The target was a DUF4143 domain-containing protein from Acidobacteriota.

Target sequence: MWGAAAGPLGGPILETAVLLQIVKAFVSRGEEPRIYFWRASAGAEVDLVVATGGKLIPIEVKLSSTPRPAMANWIRVFREDLGEKAAPSFVIHPGEVRLPLAPHVVALPFSEL

Starting binder sequence: PEIYKKPGIEVIFDPKKGEYGISFDASKLSKEQFKKIMSLRSFMSKIRRQGGKMSKSQIKEARDKIKELMALFN

Computed backbone of the complex, before any changes:
Amino acid sequence: MWGAAAGPLGGPILETAVLLQIVKAFVSRGEEPRIYFWRASAGAEVDLVVATGGKLIPIEVKLSSTPRPAMANWIRVFREDLGEKAAPSFVIHPGEVRLPLAPHVVALPFSEL
Amino acid sequence: PEIYKKPGIEVIFDPKKGEYGISFDASKLSKEQFKKIMSLRSFMSKIRRQGGKMSKSQIKEARDKIKELMALFN
């Protein structure tokens, strides 16, 4: 998967494939997830939000294999806006390390989807 | 902002700010529908990376992509 994304169409192809796999993971759990892609000129941004079970799951996708606490910065801000609706949140990355980055935010290897 | 809504899909588009939102029910999404959603997302992401200011031709292209996407839903 990552190898195909390294070609001339790397960024858009990788992002599409990763987002599709994330969507499939939620659908396969027998849930009826609603997916949000949202971009604003100001404020916090995340790659997608999954709405299911009355909760909102913000998710970021990073290409770095080495997760860092700063990668959770936008999710932390976004979670404050969501309040009680915020579910545990994820930074998806291509590395092998599962690591807490902040309260309720976990760096999760793409392979563990 | 402009709002396009059908069962299972909603698109919100603000051409003045170059902002957008796409939301959809994922459970019964066809491959063609998902491909068009990602095409719109990719186009808008490019505009966002360029600072969000849209030319008249870019606004027309965004609207055309939204209409093509909405045509795949009932």

All structures and binding changes here came from a structure prediction model and its scoring of the interface, not from lab measurements.

Round 1 tried Y20→I/R41→I, which was far inferior to the starting binder by the score. Y20, on the binder's third strand, had packed against target R39 and hydrogen-bonded to it backbone to backbone. R41, on the binder's first helix, had formed salt bridges with target E15 and D47 while touching L19 and F37. The mutant could not be docked reliably, perhaps because isoleucine supplied neither a flat ring nor a positive charge. The starting binder remained the parent sequence.

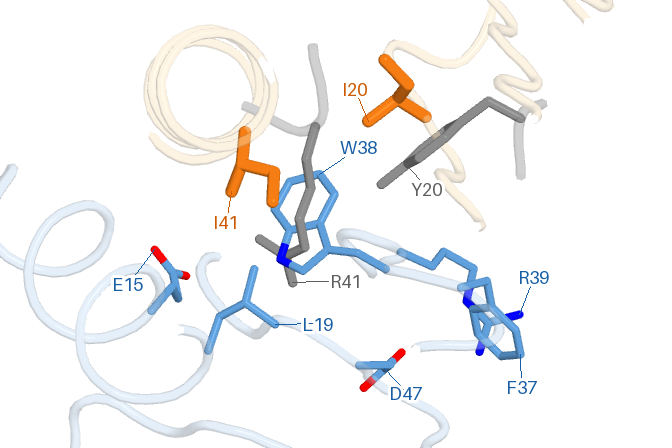
Binder mutations Y20→I/R41→I, with old side chains in gray, new ones in orange, and target residues including E15, F37, R39 and D47 in blue. Only one of the repeated predictions is pictured each time, with dashes for its possible hydrogen bonds; only those that persist from model to model count as bonds in the text.

In round 2, F24→I/D25→L on the third strand was predicted to weaken binding greatly. Binder I24 kept the phenylalanine's contacts with target I35 and F37, but L25 traded a salt bridge with target R34 for packing against E32. Binder Y20 also lost its backbone bond to target R39. The missing charge pair was a plausible cause, though the smaller side chain at position 24 may have contributed.

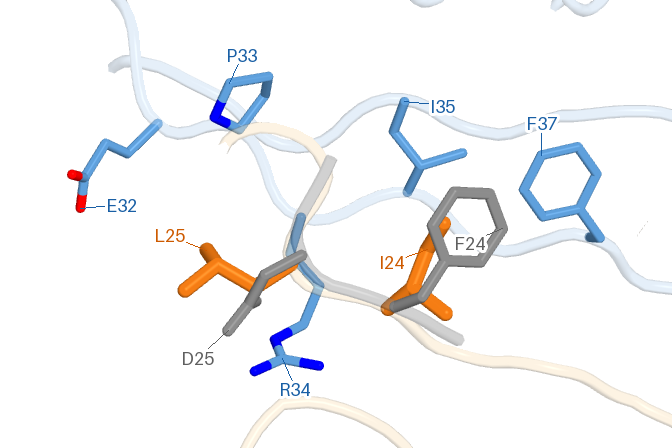
F24→I/D25→L beside target E32, R34, I35 and F37.

Round 3 made E19→V/A26→S, and the score rated it far inferior. On the binder's third strand, E19 had touched target A40 and hydrogen-bonded with S41, whereas valine only rested against target W38. In the following loop, binder S26 kept alanine's contacts and added more with target V23 and P33. That cast suspicion on valine, whose side chain cannot hydrogen-bond, without clearing serine.

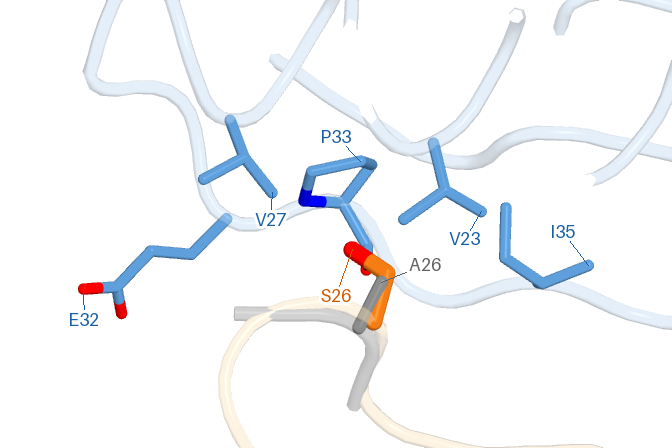
A26→S among target V23, V27, P33 and I35.

Round 4, S23→V/F24→K, was predicted to weaken binding sharply. Binder S23 had hydrogen-bonded to target R34 and touched Y36, while its strand neighbor F24 lay against target I35 and F37. No dependable complex emerged. Putting a charged lysine on that hydrophobic patch was probably costly, and valine also removed the serine hydroxyl.

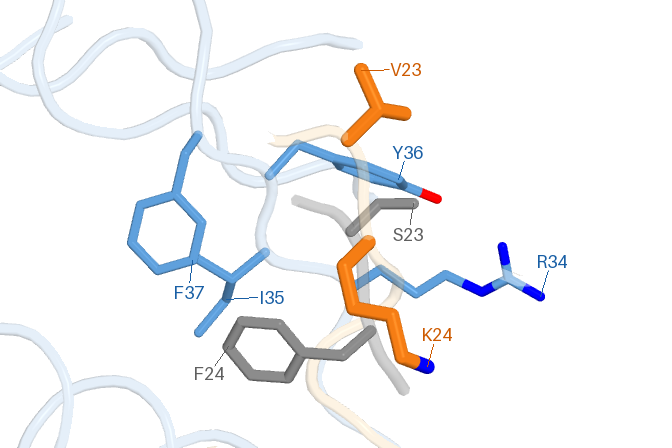
S23→V/F24→K along target R34, I35, Y36 and F37.

With D25→R/F34→L, round 5 came out far inferior by the score. Binder R25 put a positive charge next to target R34, where aspartate had made a salt bridge. On the binder's first helix, L34 kept the ring's contact with target L20 and added L19. Since packing persisted, charge repulsion looked like the simpler explanation.

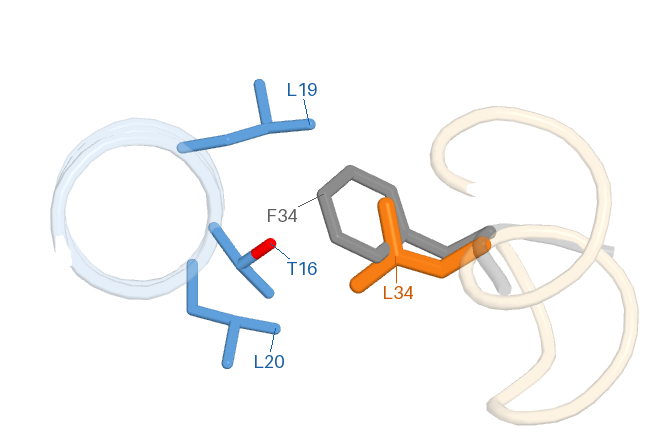
F34→L facing target T16, L19 and L20.

Round 6 introduced D25→E/R41→L, which was predicted to weaken binding, though less severely than the earlier mutations. Binder E25 preserved the salt bridge with target R34. Binder L41 still touched target F37 but could not pair with E15 or D47, and binder F24 and I37 both lost contact with that target ring. Retaining an acid at position 25 may have limited the damage.

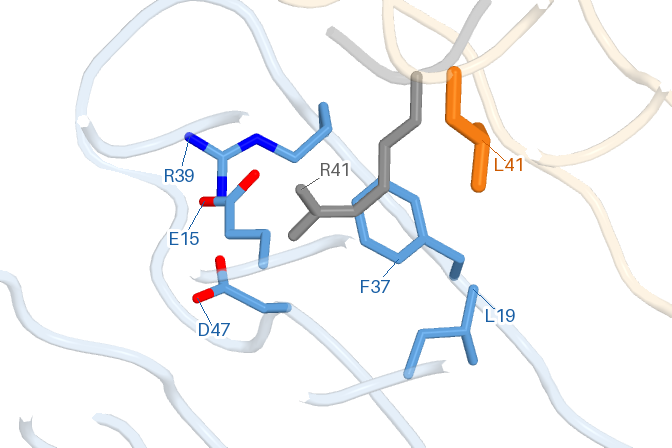
R41→L near target E15, L19, F37 and D47.

Round 7 combined G8→E/I12→M/A26→V and was far inferior by the score. In the binder, loop residue G8 had only grazed target R34, and I12 on the second strand had no lasting contact. Binder A26 had sat against target I35, its backbone bonded to P33. A branched valine might have crowded that spot, but the mutant's placement was too uncertain to tell.

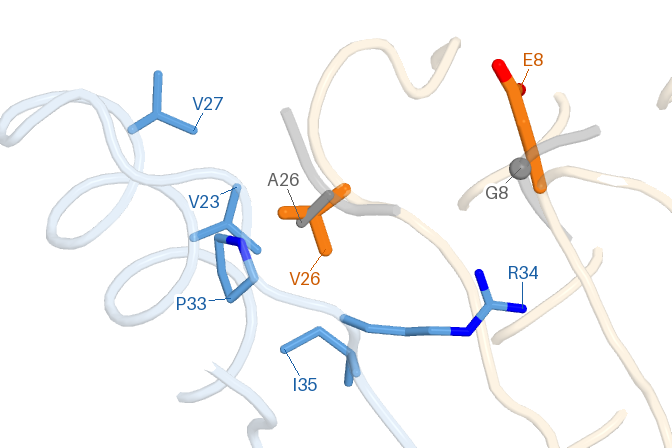
G8→E/A26→V with target V23, P33, R34 and I35.

Round 8 tried Y20→W/K28→E, which was predicted to strengthen binding. Binder W20 kept the backbone bond to target R39 and spread across F37, W38, R39 and E45, where tyrosine had packed only against R39. Binder loop position 28 made no persistent contact before or after. The larger ring was therefore the likelier contributor, although a longer-range charge effect could not be excluded. Both mutations entered the parent sequence.

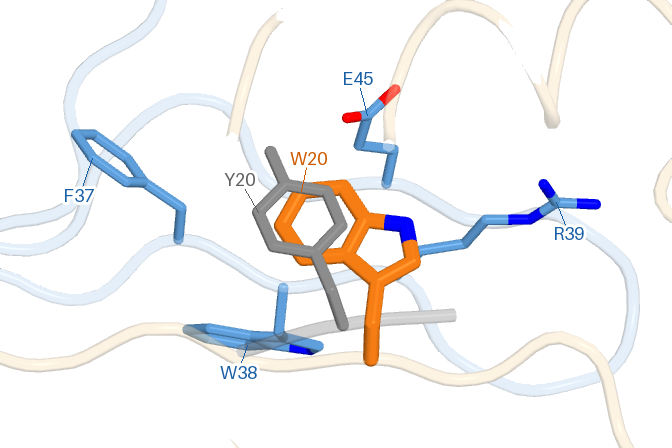
Y20→W against target F37, W38, R39 and E45.

In round 9, W20→N/A26→Y scored as far inferior to this new parent sequence. Binder N20 retained the backbone bond to target R39 but none of tryptophan's packing. Binder Y26 reached target V27 as well as V23, which evidently did not compensate. This suggested that position 20 contributed through its ring as well as its backbone.

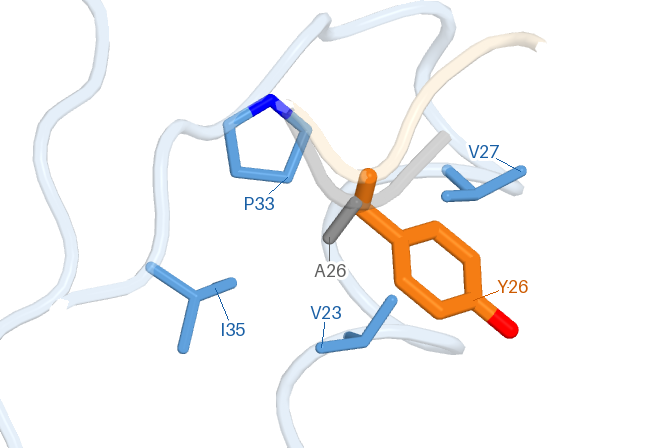
A26→Y next to target V23, V27, P33 and I35.

Round 10 brought G8→P/M38→F/M44→W, with a large predicted weakening of binding. On the binder's first helix, M38 had nestled against target L19 and F37, while binder G8 and M44 were marginal to the interface. The model found no convincing arrangement. A rigid ring may have fitted poorly where flexible methionine had, but proline or tryptophan could also have disturbed the binder.

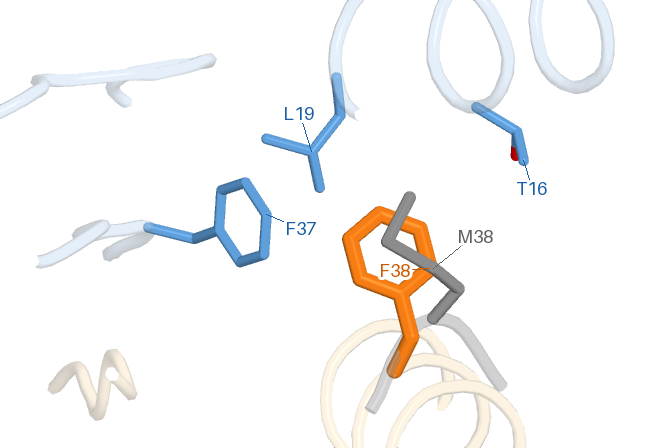
M38→F, overlaid on the parent sequence's pose, with target T16, L19 and F37.

Round 11, I22→V/D25→L/A26→Y, was greatly inferior by the score. Binder I22 and A26 had made backbone bonds to target F37 and P33, and binder D25 had paired with target R34. Without a trustworthy complex, new contacts could not be read, but leucine again removed the acid, and Y26 had now appeared in two losing variants.

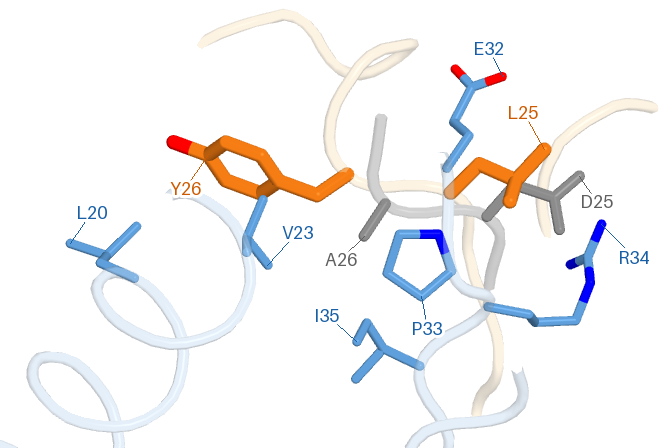
D25→L/A26→Y around target V23, E32, P33 and R34.

For round 12, E19→Q/R41→M was predicted to weaken binding substantially. Binder Q19 touched target W38 and A40 but lost the hydrogen bond to S41. Binder M41 lay against target T16, L19 and F37, giving up the salt bridges to E15 and D47. As with leucine, hydrophobic contact seemed a poor substitute for positive charge near those acids.

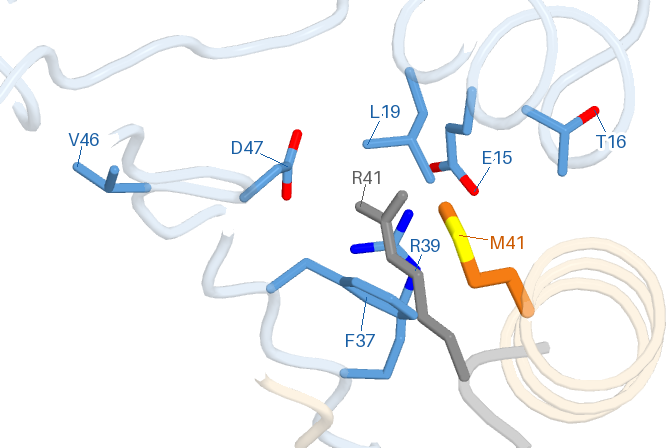
R41→M amid target E15, T16, L19, F37 and D47.

Round 13 tested S23→K/F24→A, which the score judged far inferior. No reliable binding mode was found. Alanine removed the binder ring that had covered target I35 and F37, and lysine replaced a hydrogen-bond partner of target R34 with a like charge. Either could have destabilized the strand pairing.

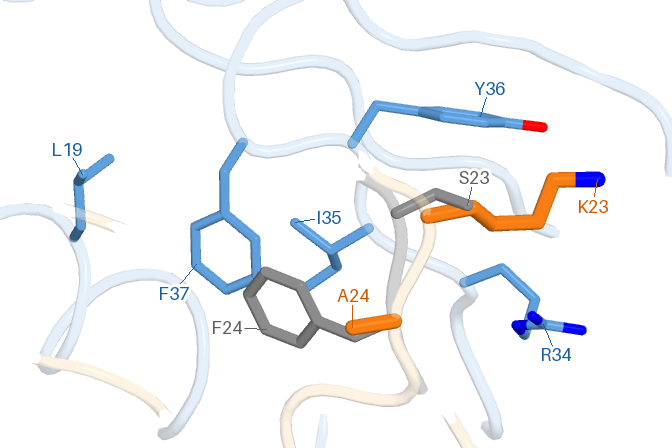
S23→K/F24→A opposite target R34, I35, Y36 and F37.

In round 14, I9→E/D25→K was predicted to weaken binding severely. I9, on the binder's second strand, had only brushed target R34, the salt-bridge partner of binder D25. The mutant's position was unresolved, but the result echoed D25→R and was consistent with that target arginine repelling a positive neighbor.

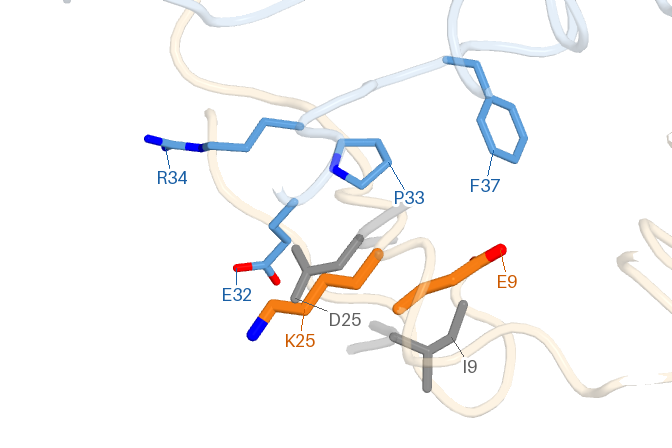
I9→E/D25→K near target E32, P33 and R34.

Round 15 made R41→K/S45→D on the first helix and was superior by the score. Binder K41 kept the salt bridge to target E15 and the contact with F37, but no longer engaged D47. Binder D45 lost serine's hydrogen bond to target E45 and sat near the like-charged target E15. These contacts did not explain the gain, although lysine, unlike the earlier replacements at position 41, preserved the positive charge. Both mutations were carried into the parent sequence.

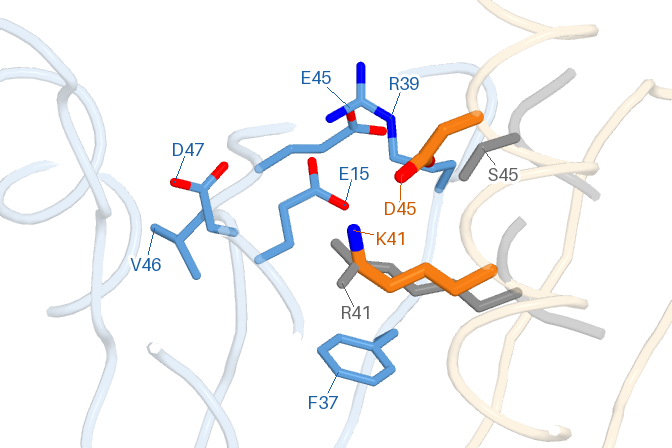
R41→K/S45→D with target E15, F37, E45 and D47.

Round 16 introduced K31→Q/Q58→D/K67→N, which was predicted to strengthen binding. Position 31 lay on the binder's first helix and the others on its second, and none made steady contact with the target before or after. Elsewhere, binder W20 regained target W38, lost in the previous round, and binder F34 exchanged target T16 for V23. Binder K41 lost its salt bridge to target E15. The benefit was presumably indirect, perhaps from a more negative overall charge or a small shift in the fold. All three mutations joined the parent sequence.

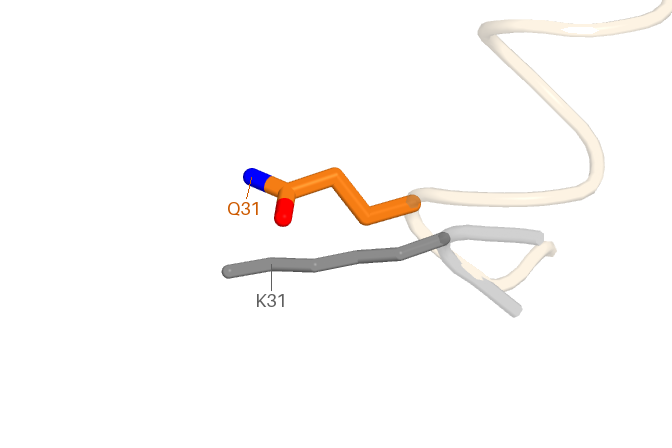
K31→Q, with no target residue near enough to draw.

With W20→Y/S23→P/K41→E, round 17 was far inferior by the score. The model could not settle on a complex, and each mutation offered a possible reason. Tyrosine shrank the ring lying over target F37, W38 and R39, proline could distort the pairing strand, and glutamate reversed the charge near target E15 and D47.

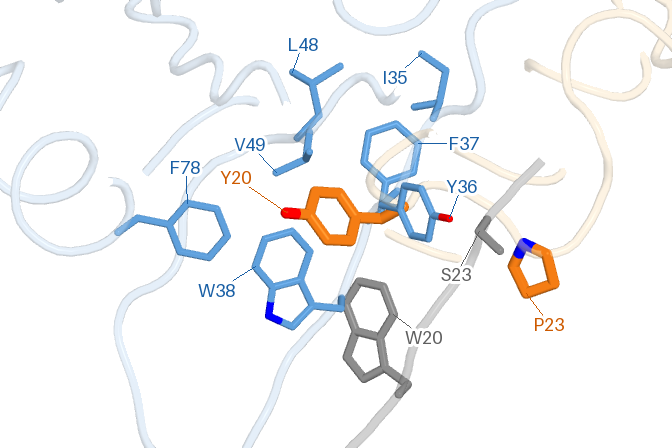
W20→Y/S23→P, superimposed on the parent sequence's pose, with target I35, Y36, F37 and W38.

Round 18 tried F24→A/M38→E, which was predicted to weaken binding greatly. Binder F24 had covered target I35 and F37, and binder M38 had touched target E15, T16, L19 and F37. No credible docking remained. The pair probably stripped hydrophobic cover from target F37 while bringing an acid toward E15.

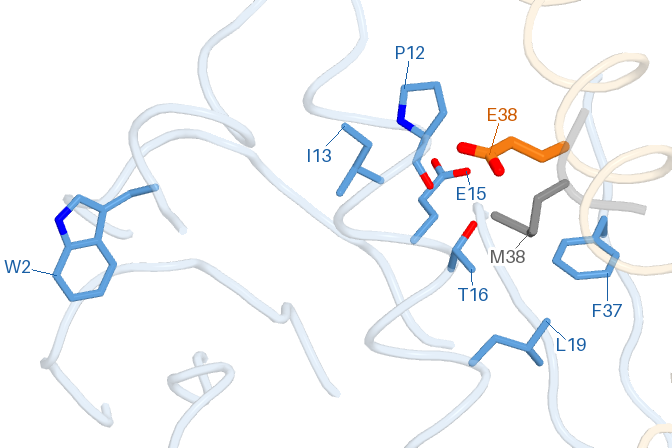
M38→E beside target E15, T16, L19 and F37.

In round 19, G21→E/F34→L/K41→L proved far inferior by the score. G21, on the binder's third strand, had made only glancing contact with target F37 and W38, so glutamate may have lacked room. The leucines removed the ring resting on target L19, L20 and V23 and the positive charge beside target F37. The modelled complex was too uncertain to separate these effects.

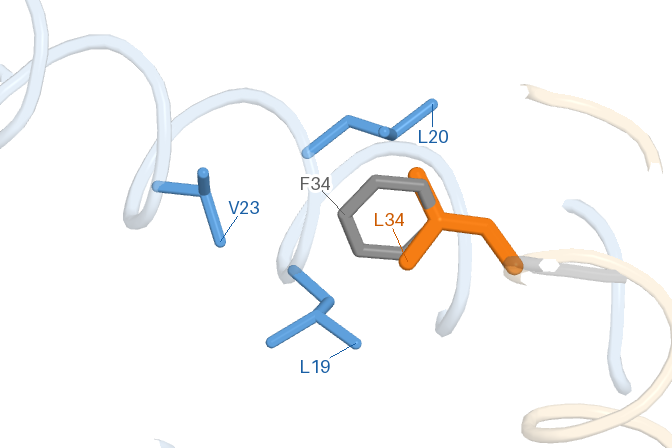
F34→L, placed on the parent sequence's pose, with target L19, L20 and V23.

The best design was the one from round 16, far superior to the starting binder by the score and with a confidently predicted interface. It carried Y20→W/K28→E/K31→Q/R41→K/S45→D/Q58→D/K67→N.

Final binder sequence: PEIYKKPGIEVIFDPKKGEWGISFDASELSQEQFKKIMSLKSFMDKIRRQGGKMSKSDIKEARDKINELMALFN

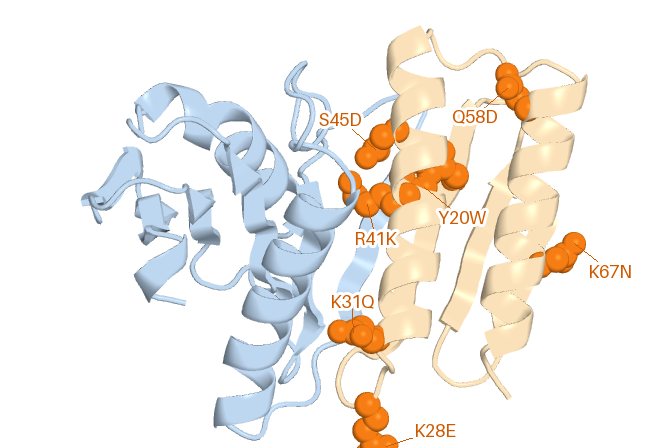
The whole final complex, with the target in pale blue, the binder in pale orange and side chains that differ from the start as orange spheres.

Overall, the predictions favored a binder strand paired with the target's strand, with backbone bonds from binder positions 20, 22, 24 and 26 to target R39, F37, I35 and P33. Along it, they favored tryptophan at 20, phenylalanine at 24 over target I35 and F37, and an acid at 25 facing target R34. The best binder also kept E19 for hydrogen bonds to target S41, and small residues at 21, 23 and 26. On the binder's first helix, the preferred set was F34 and M38 against the hydrophobic surface around target L19, plus a positive residue at 41, even without a persistent salt bridge.

The predictions disfavored a positive or hydrophobic residue at binder position 25, a neutral or acidic one at 41, loss of the rings at 20, 24 or 34, a ring or acid at 38, and proline in the pairing strand. Because every round changed several residues together, these preferences were inferred from combinations, and none was established by a single mutation.